The target is a glutaredoxin domain-containing protein from Verrucomicrobiota.

Target sequence: MYFYRPAEREAHTSGLVDVEMRVVLPLFMSSQLTLYSRAMCSWCIDAKDFLQSRGYKFTEIDVGRNRAAYEEMKEISDQSYVPTLVAGEEVLANFDVEQLEKFLDEHRIEP

Starting minibinder sequence: VNKLKSKAARKRIERGLNALATALEYGEYDEEIANEYSDEELEEMIEELEREPAEYPEWVERNKEVLEEIIRRQ

Here is the predicted structure of the unmutated complex.
């Protein structure tokens, strides 16, 4: 009596990468920046102005208008403050422009 | 200049208010963040909001509602 299971073992050898980690890793290689922000947030405006003035490209997500993004920001950063910046797997939360500049320099993130 | 009038102190408190306002948009109240502010700080923020010319009246009104709600719960 033979029980053949056709190649059901991990055709996906993504044991090192679950769904969440797999998405993060490719973005990290691209140096893609995501800025979680909201309207009428002076810290968010300052962060956006700094990034734009230095030529950084980034995706801005308004967490006040997108609940899924708000929940995502909280999960990624383990807190609810804006602005929150994600660069690959690196996260900077609850920051001012001085901290933003140091973060970009420390991780060698260039425009 | 007192602490609430300094640019850095005002921005620090605004960060907390932005987080609380966002949670309230979704029917949530973040008690840990709210408890970081005294009633006096919240009342001074309301006064500062009323003095600033508001480019966005809805935002000013929303922040006042958030501040008043926090005071009611404390």
């Amino acid at each position: 009596m033979y029980f053949y299971r056709p190649a059901e073992r991990e055709a996906h050898t993504s044991g090192l990468v679950d769904v969440e980690m797999r998405v993060v890793l490719p973005l990290f290689m691209s140096s893609q920046l995501t800025l979680y922000s909201r309207a009428m947030c002076s810290w968010c405006i300052d962060a956006k102005d700094f990034l734009q003035s230095r030529g950084y490209k980034f995706t801005e997500i308004d967490v006040g208008r997108n609940r899924a993004a708000y929940e995502e920001m909280k999960e990624i950063s383990d807190q609810s403050y804006v602005p929150t910046l994600v660069a690959g797997e690196e996260v900077l939360a609850n920051f001012d422009v001085e901290q933003l500049e140091k973060f970009l320099d420390e991780h060698r993130i260039e425009p | 200049v007192n602490k609430l009038k300094s640019k850095a102190a005002r921005k620090r408190i605004e960060r907390g208010l932005n987080a609380l306002a966002t949670a309230l948009e979704y029917g949530e109240y973040d008690e840990e963040i709210a408890n970081e502010y005294s009633d006096e700080e919240l009342e001074e923020m309301i006064e500062e909001l009323e003095r600033e010319p508001a480019e966005y009246p809805e935002w000013v009104e929303r922040n006042k509602e958030v501040l008043e709600e926090i005071i009611r719960r404390q």

All structures and binding outcomes described here are computed predictions, and none has been tested experimentally.

## Variant 1: A23W, W59Y

Together, A23W and W59Y are predicted to hurt binding. In the parent sequence, the best design so far, Ala23 in helix 1 grazes target Tyr70, while Trp59 in helix 4 rests against target Met40. The variant yields no reliable complex, perhaps through crowding at position 23 or reduced coverage of the methionine.

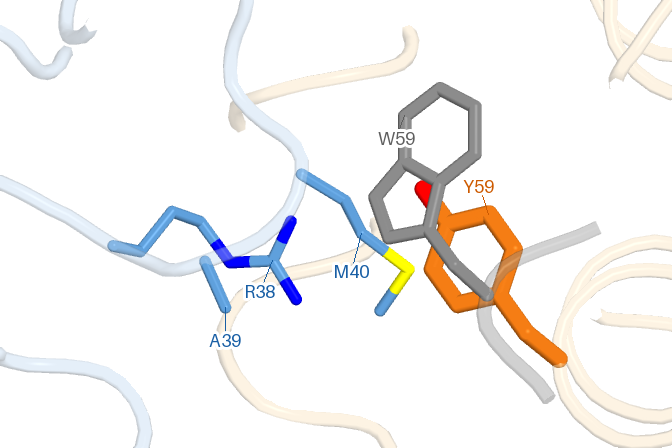
W59Y beside target Arg38, Ala39 and Met40, with the old side chain gray, the new one orange and target residues blue. Each close-up shows one of several predicted models, with close polar atoms joined by dashes; some don't hold up in repeat predictions, and the text doesn't count them.

## Variant 2: A23E, E36R

With A23E and E36R, predicted affinity declines sharply from the parent sequence. The mutations put a charge near target Tyr70 and replace the helix 2 glutamate that hydrogen-bonds to target Tyr81. The model cannot place this binder confidently, and either mutation could be responsible.

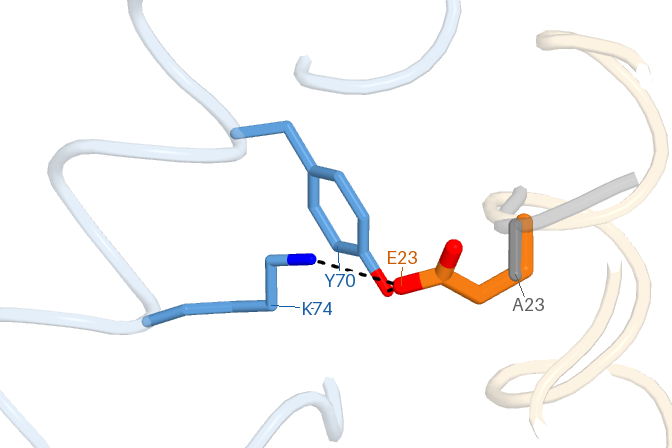
A23E near target Tyr70 and Lys74.

## Variant 3: E28K, D30W

The E28K/D30W variant greatly underperforms the parent sequence in predicted binding. Loop residue Glu28 forms salt bridges with target Arg67 and Lys74, despite nearby Glu71, whereas Asp30 only brushes target Ser80. No dependable pose emerges, plausibly because lysine turns that attraction into repulsion.

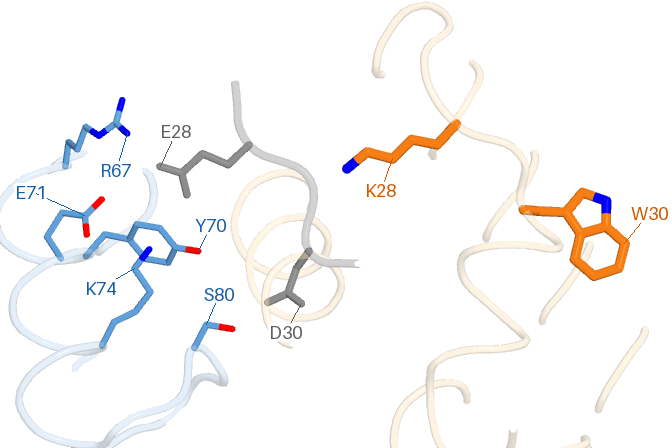
E28K and D30W overlaid on the parent pose, with target Arg67, Glu71, Lys74 and Ser80.

## Variant 4: A23E, Y26H

Applied to the parent sequence, A23E and Y26H disfavor predicted binding. Tyr26 in helix 1 lies against target Arg67 and Tyr70 and hydrogen-bonds to the backbone of target Val63, Gly64, Asn66 and Arg67. The shorter histidine may not reach that loop, but the pose is uncertain and the charge at position 23 may also contribute.

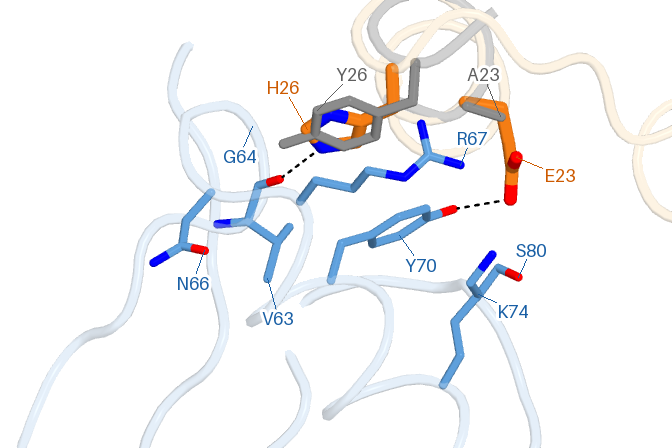
Y26H and A23E with target Val63, Gly64, Asn66, Arg67 and Tyr70.

## Variant 5: E14T

The E14T mutation is predicted to hurt binding severely. Glu14 in helix 1 hydrogen-bonds to both the side chain and backbone of target Ser42. This substitution alone leaves no credible complex, suggesting that the position needs a long hydrogen-bond acceptor.

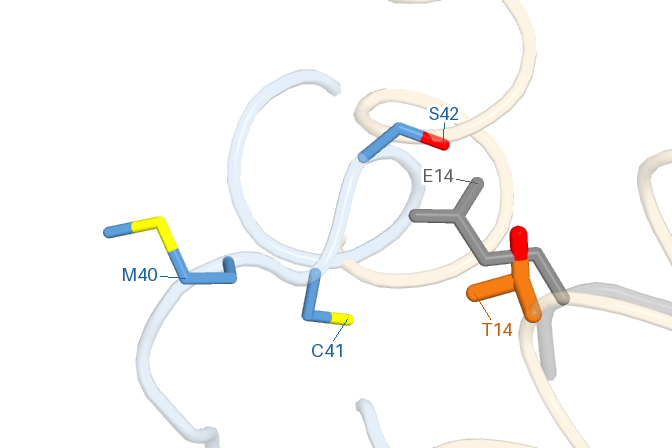
E14T overlaid on the parent pose, with target Met40, Cys41 and Ser42.

## Variant 6: R12M, E14L

Predicted affinity with R12M and E14L falls far below that of the parent sequence. Arg12 has only marginal contact with target Trp43. Leucine cannot make the hydrogen bonds from Glu14 to target Ser42, which could by itself explain why the binder finds no clear placement.

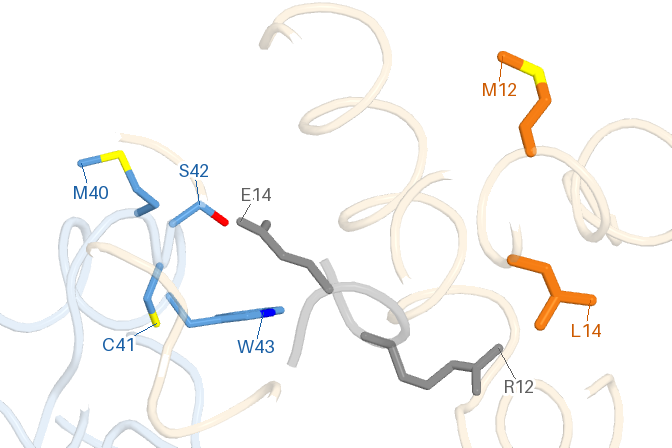
E14L and R12M overlaid on the parent pose, near target Ser42 and Trp43.

## Variant 7: Y26M

The Y26M variant underperforms the parent sequence in modelled binding. Methionine lacks both the ring that lies against target Arg67 and Tyr70 and the hydroxyl available to the adjoining backbone. The resulting pose is unreliable, so hydrophobic character alone appears insufficient here.

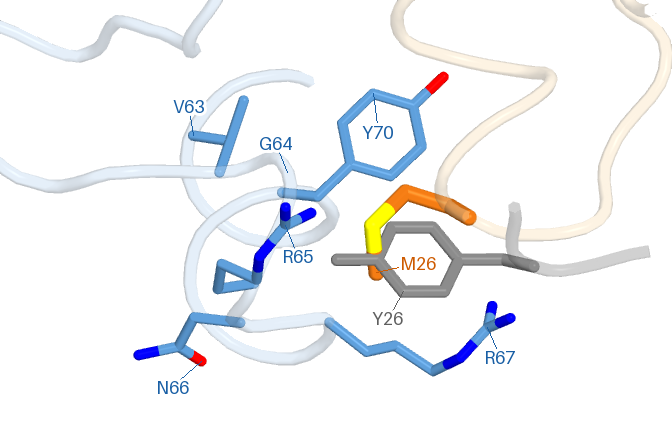
Y26M beside target Val63 to Arg67 and Tyr70.

## Variant 8: E14M, A19V

Introducing E14M and A19V strongly disfavors predicted binding, and the complex is poorly defined. Methionine replaces the carboxylate that engages target Ser42. Valine adds a branched side chain in helix 1, where Ala19 fits against target Tyr81, and may crowd that ring.

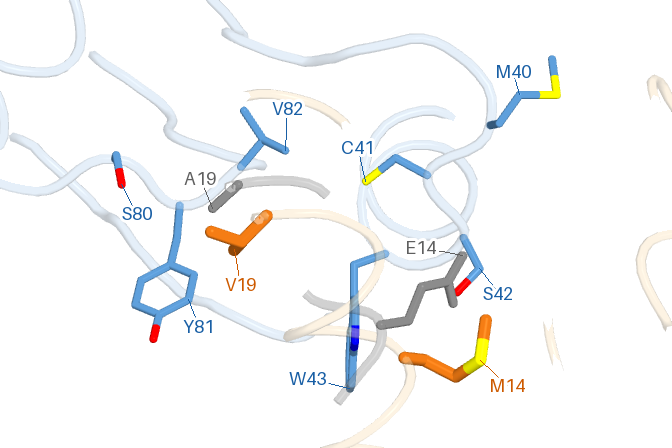
E14M and A19V overlaid on the parent pose, with target Ser42, Trp43, Ser80 and Tyr81.

## Variant 9: N18Y, A19Y

The N18Y and A19Y mutations are expected to hurt binding substantially. Asn18 sits against target Arg38 and Cys41, and Ala19 against target Tyr81. Adjacent aromatic rings probably overfill this part of the interface, although no trustworthy pose is available to confirm it.

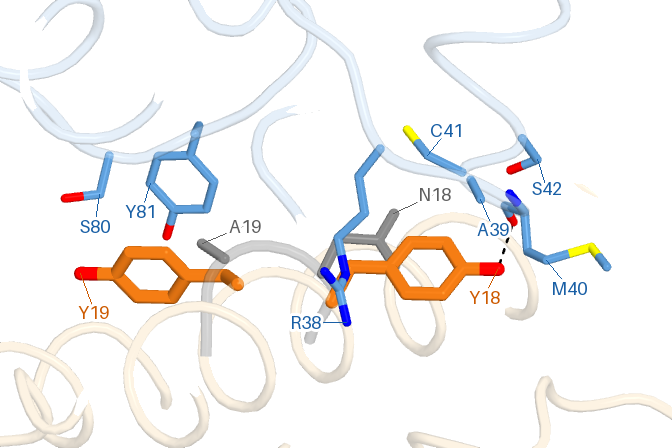
N18Y and A19Y with target Arg38, Cys41 and Tyr81.

## Variant 10: E14K, A23P

With E14K and A23P, computed affinity drops steeply from the parent sequence. Lysine cannot accept hydrogen bonds from target Ser42, and proline may distort helix 1 near target Tyr70. Either could account for the lack of a settled binding mode.

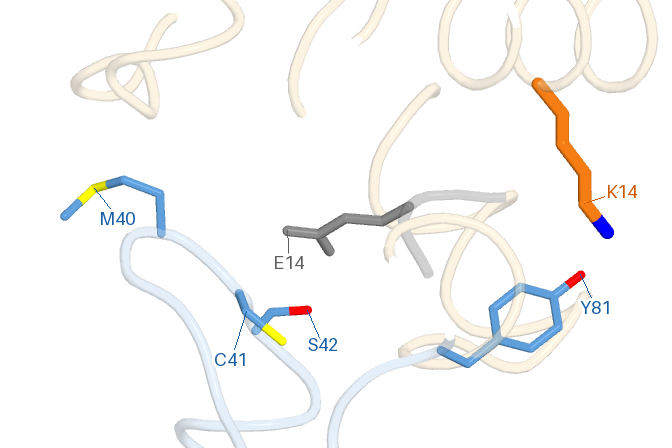
E14K overlaid on the parent pose, with target Cys41, Ser42 and Tyr81.

## Variant 11: R15H, A23G

The R15H/A23G variant outperforms the parent sequence in predicted binding and becomes the new parent. His15 in helix 1 preserves the arginine's packing against target Trp43, Tyr81 and Asn94 and its hydrogen bond to Asn94, and adds a bond to the target Val82 backbone. Gly23, like alanine, only grazes target Tyr70, while binder Asn18 loses its packing against target Arg38. A compact polar ring may suit the aromatic pocket, but its effect is not separated from that of glycine.

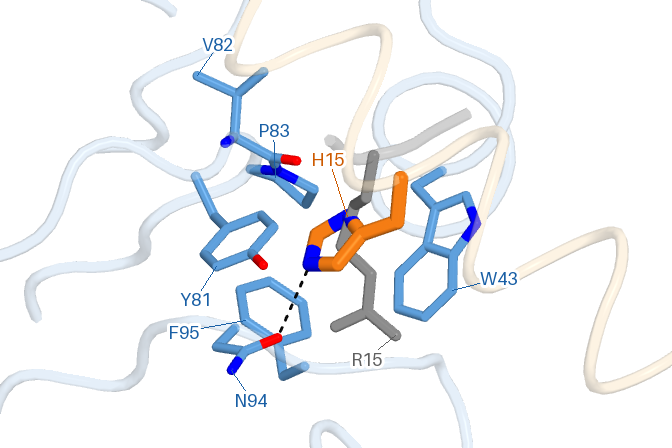
R15H among target Trp43, Tyr81, Val82, Asn94 and Phe95.

## Variant 12: Y26R, E36Y

Applied to the new parent sequence, Y26R and E36Y heavily disfavor predicted binding. In this parent, Tyr26 hydrogen-bonds along the target backbone from Val63 to Arg67, while Glu36 scarcely contacts target Tyr81. Losing the tyrosine is therefore the likelier reason that no convincing complex forms.

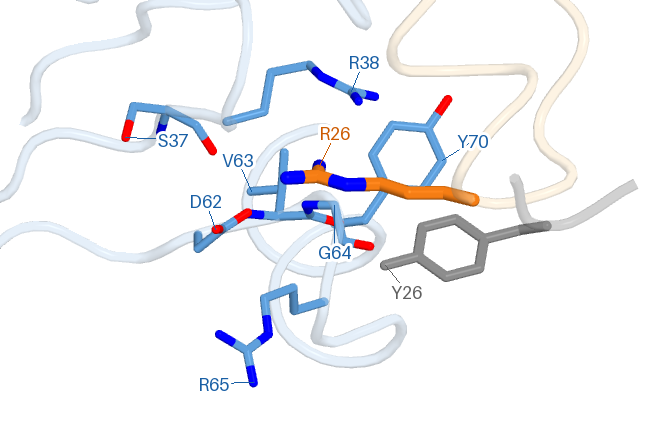
Y26R overlaid on the parent pose, with target Arg38, Val63, Gly64 and Tyr70.

## Variant 13: E47A, E55V

Together, E47A and E55V are predicted to help binding, and both are carried forward. Neither position, in helix 3 and a loop respectively, contacts the target consistently before or after mutation. Elsewhere, binder Lys11 trades its backbone hydrogen bond to target Trp43 and salt bridge to Asp46 for packing and a salt bridge with Asp96 and a hydrogen bond to Gln99. His15 loses its bond to target Val82. The benefit appears indirect, possibly through altered charge or conformation.

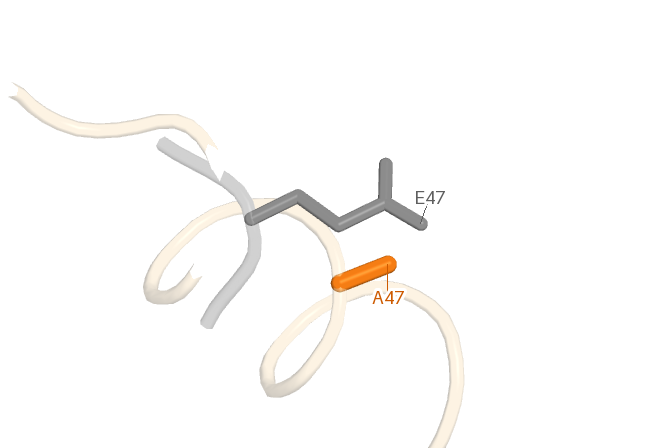
E47A, with no target residue close enough to be drawn.

## Variant 14: A21L

With A21L, predicted affinity declines from the parent sequence. Leucine, like alanine, makes only glancing contact with target Arg38. Binder Lys11 returns from target Asp96 and Gln99 to Trp43 and Asp46, and Glu14 gains a hydrogen bond to the target Ser42 backbone. The added bulk may shift helix 1 without supplying useful packing.

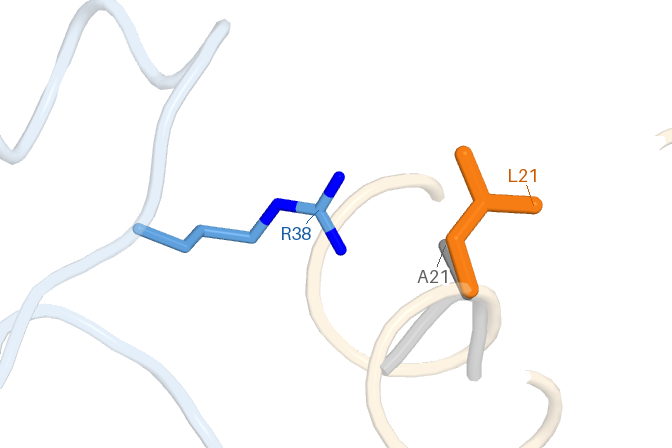
A21L near target Arg38.

## Variant 15: I33E, D39A

The I33E/D39A variant falls far short of the parent sequence in modelled binding. Glu33 in helix 2 keeps the isoleucine's packing against target Tyr81 and adds a hydrogen bond to it, while binder Ala19 gains contact with target Ser80. Position 39 has no stable target contact in either form. These gains do not explain the decline, though partly burying a carboxylate may cost more than its hydrogen bond returns.

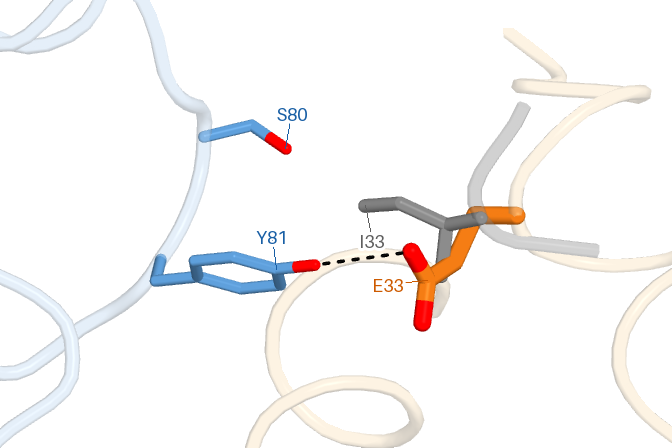
I33E beside target Ser80 and Tyr81.

## Variant 16: R10A, A19M

Introducing R10A and A19M strongly disfavors predicted binding and leaves the pose unresolved. Arg10 only skims target Trp43, whereas Ala19 lies directly against target Tyr81. As with valine and tyrosine, crowding at position 19 is plausible, but none of these replacements is tested alone.

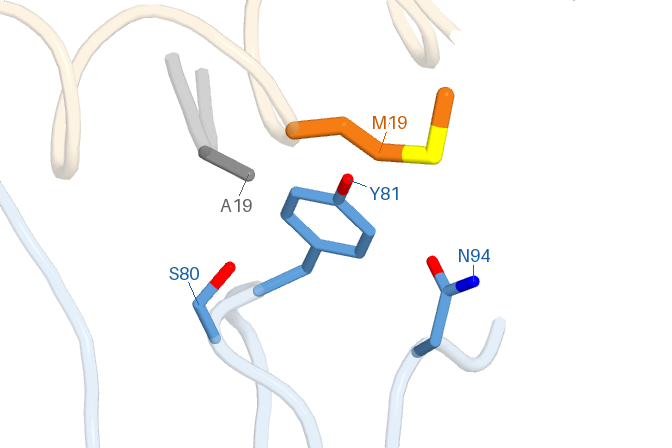
A19M with target Ser80, Tyr81 and Asn94.

## Variant 17: N18W, D30H

The N18W and D30H mutations are predicted to hurt binding markedly, with no reliable docking. Asp30 is peripheral, near target Ser80, while Asn18 fits against target Cys41. Tryptophan, like tyrosine earlier, may be too large for that space.

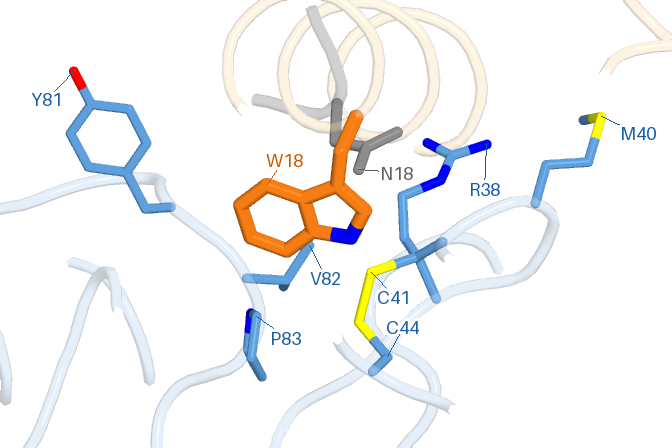
N18W overlaid on the parent pose, with target Arg38, Cys41, Tyr81 and Val82.

## Variant 18: E65A

With E65A, predicted affinity improves over the parent sequence, and the mutation is retained. Neither glutamate nor alanine at this helix 4 position engages the target steadily, so direct contacts do not explain the gain. Alanine may stabilize the helix or usefully reduce negative charge.

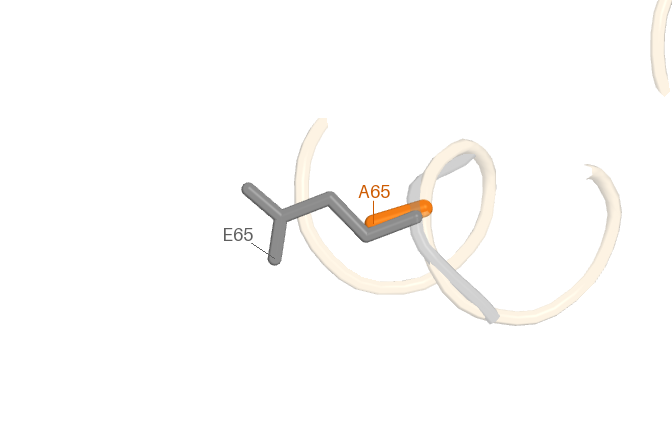
E65A with the previous binder overlaid on the new pose and no target residue close enough to be drawn.

## Final design and target preferences

The best design carries R15H, A23G, E47A, E55V and E65A. Its modelled interface is confident, and its predicted binding is far better than that of the starting design.

Final sequence: VNKLKSKAARKRIEHGLNALATGLEYGEYDEEIANEYSDEELEEMIAELEREPAVYPEWVERNKAVLEEIIRRQ

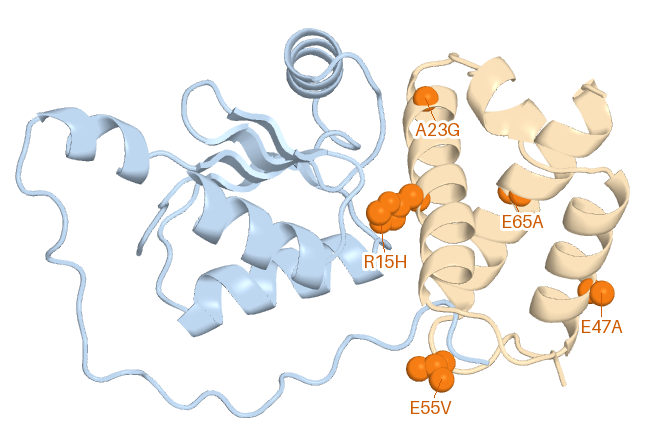
The final complex, with the target pale blue, the binder pale orange and side chains that differ from the start as orange spheres.

The predictions favor an interface carried by binder helix 1. At one end, Lys7 and Lys11 pack against target Trp43 and form salt bridges with Asp96. His15 supplies a polar ring among target Trp43, Tyr81, Asn94 and Phe95. Single mutations most clearly support keeping Glu14, a long acceptor that now hydrogen-bonds to target Trp43, and Tyr26, whose ring and hydroxyl suit target Tyr70 and the Val63 to Arg67 stretch.

Between them, the models favor modest side chains: Asn18, Ala19, Ala21, Gly23, and Thr22, which hydrogen-bonds to target Arg38. Outside this helix, they favor acidic Glu28 near target Lys74, hydrophobic Ile33 on Tyr81, and aromatic Trp59 over Phe3 and Met40, although evidence for these positions comes from paired mutations.

The changes to avoid, according to these predictions, are replacing Glu14 or Tyr26, enlarging residues 18, 19, 21 or 23, reversing the charge at 28 and introducing one at 33. Replacing the noncontacting glutamates at 47, 55 and 65 with small nonpolar residues is favored, for reasons that remain uncertain.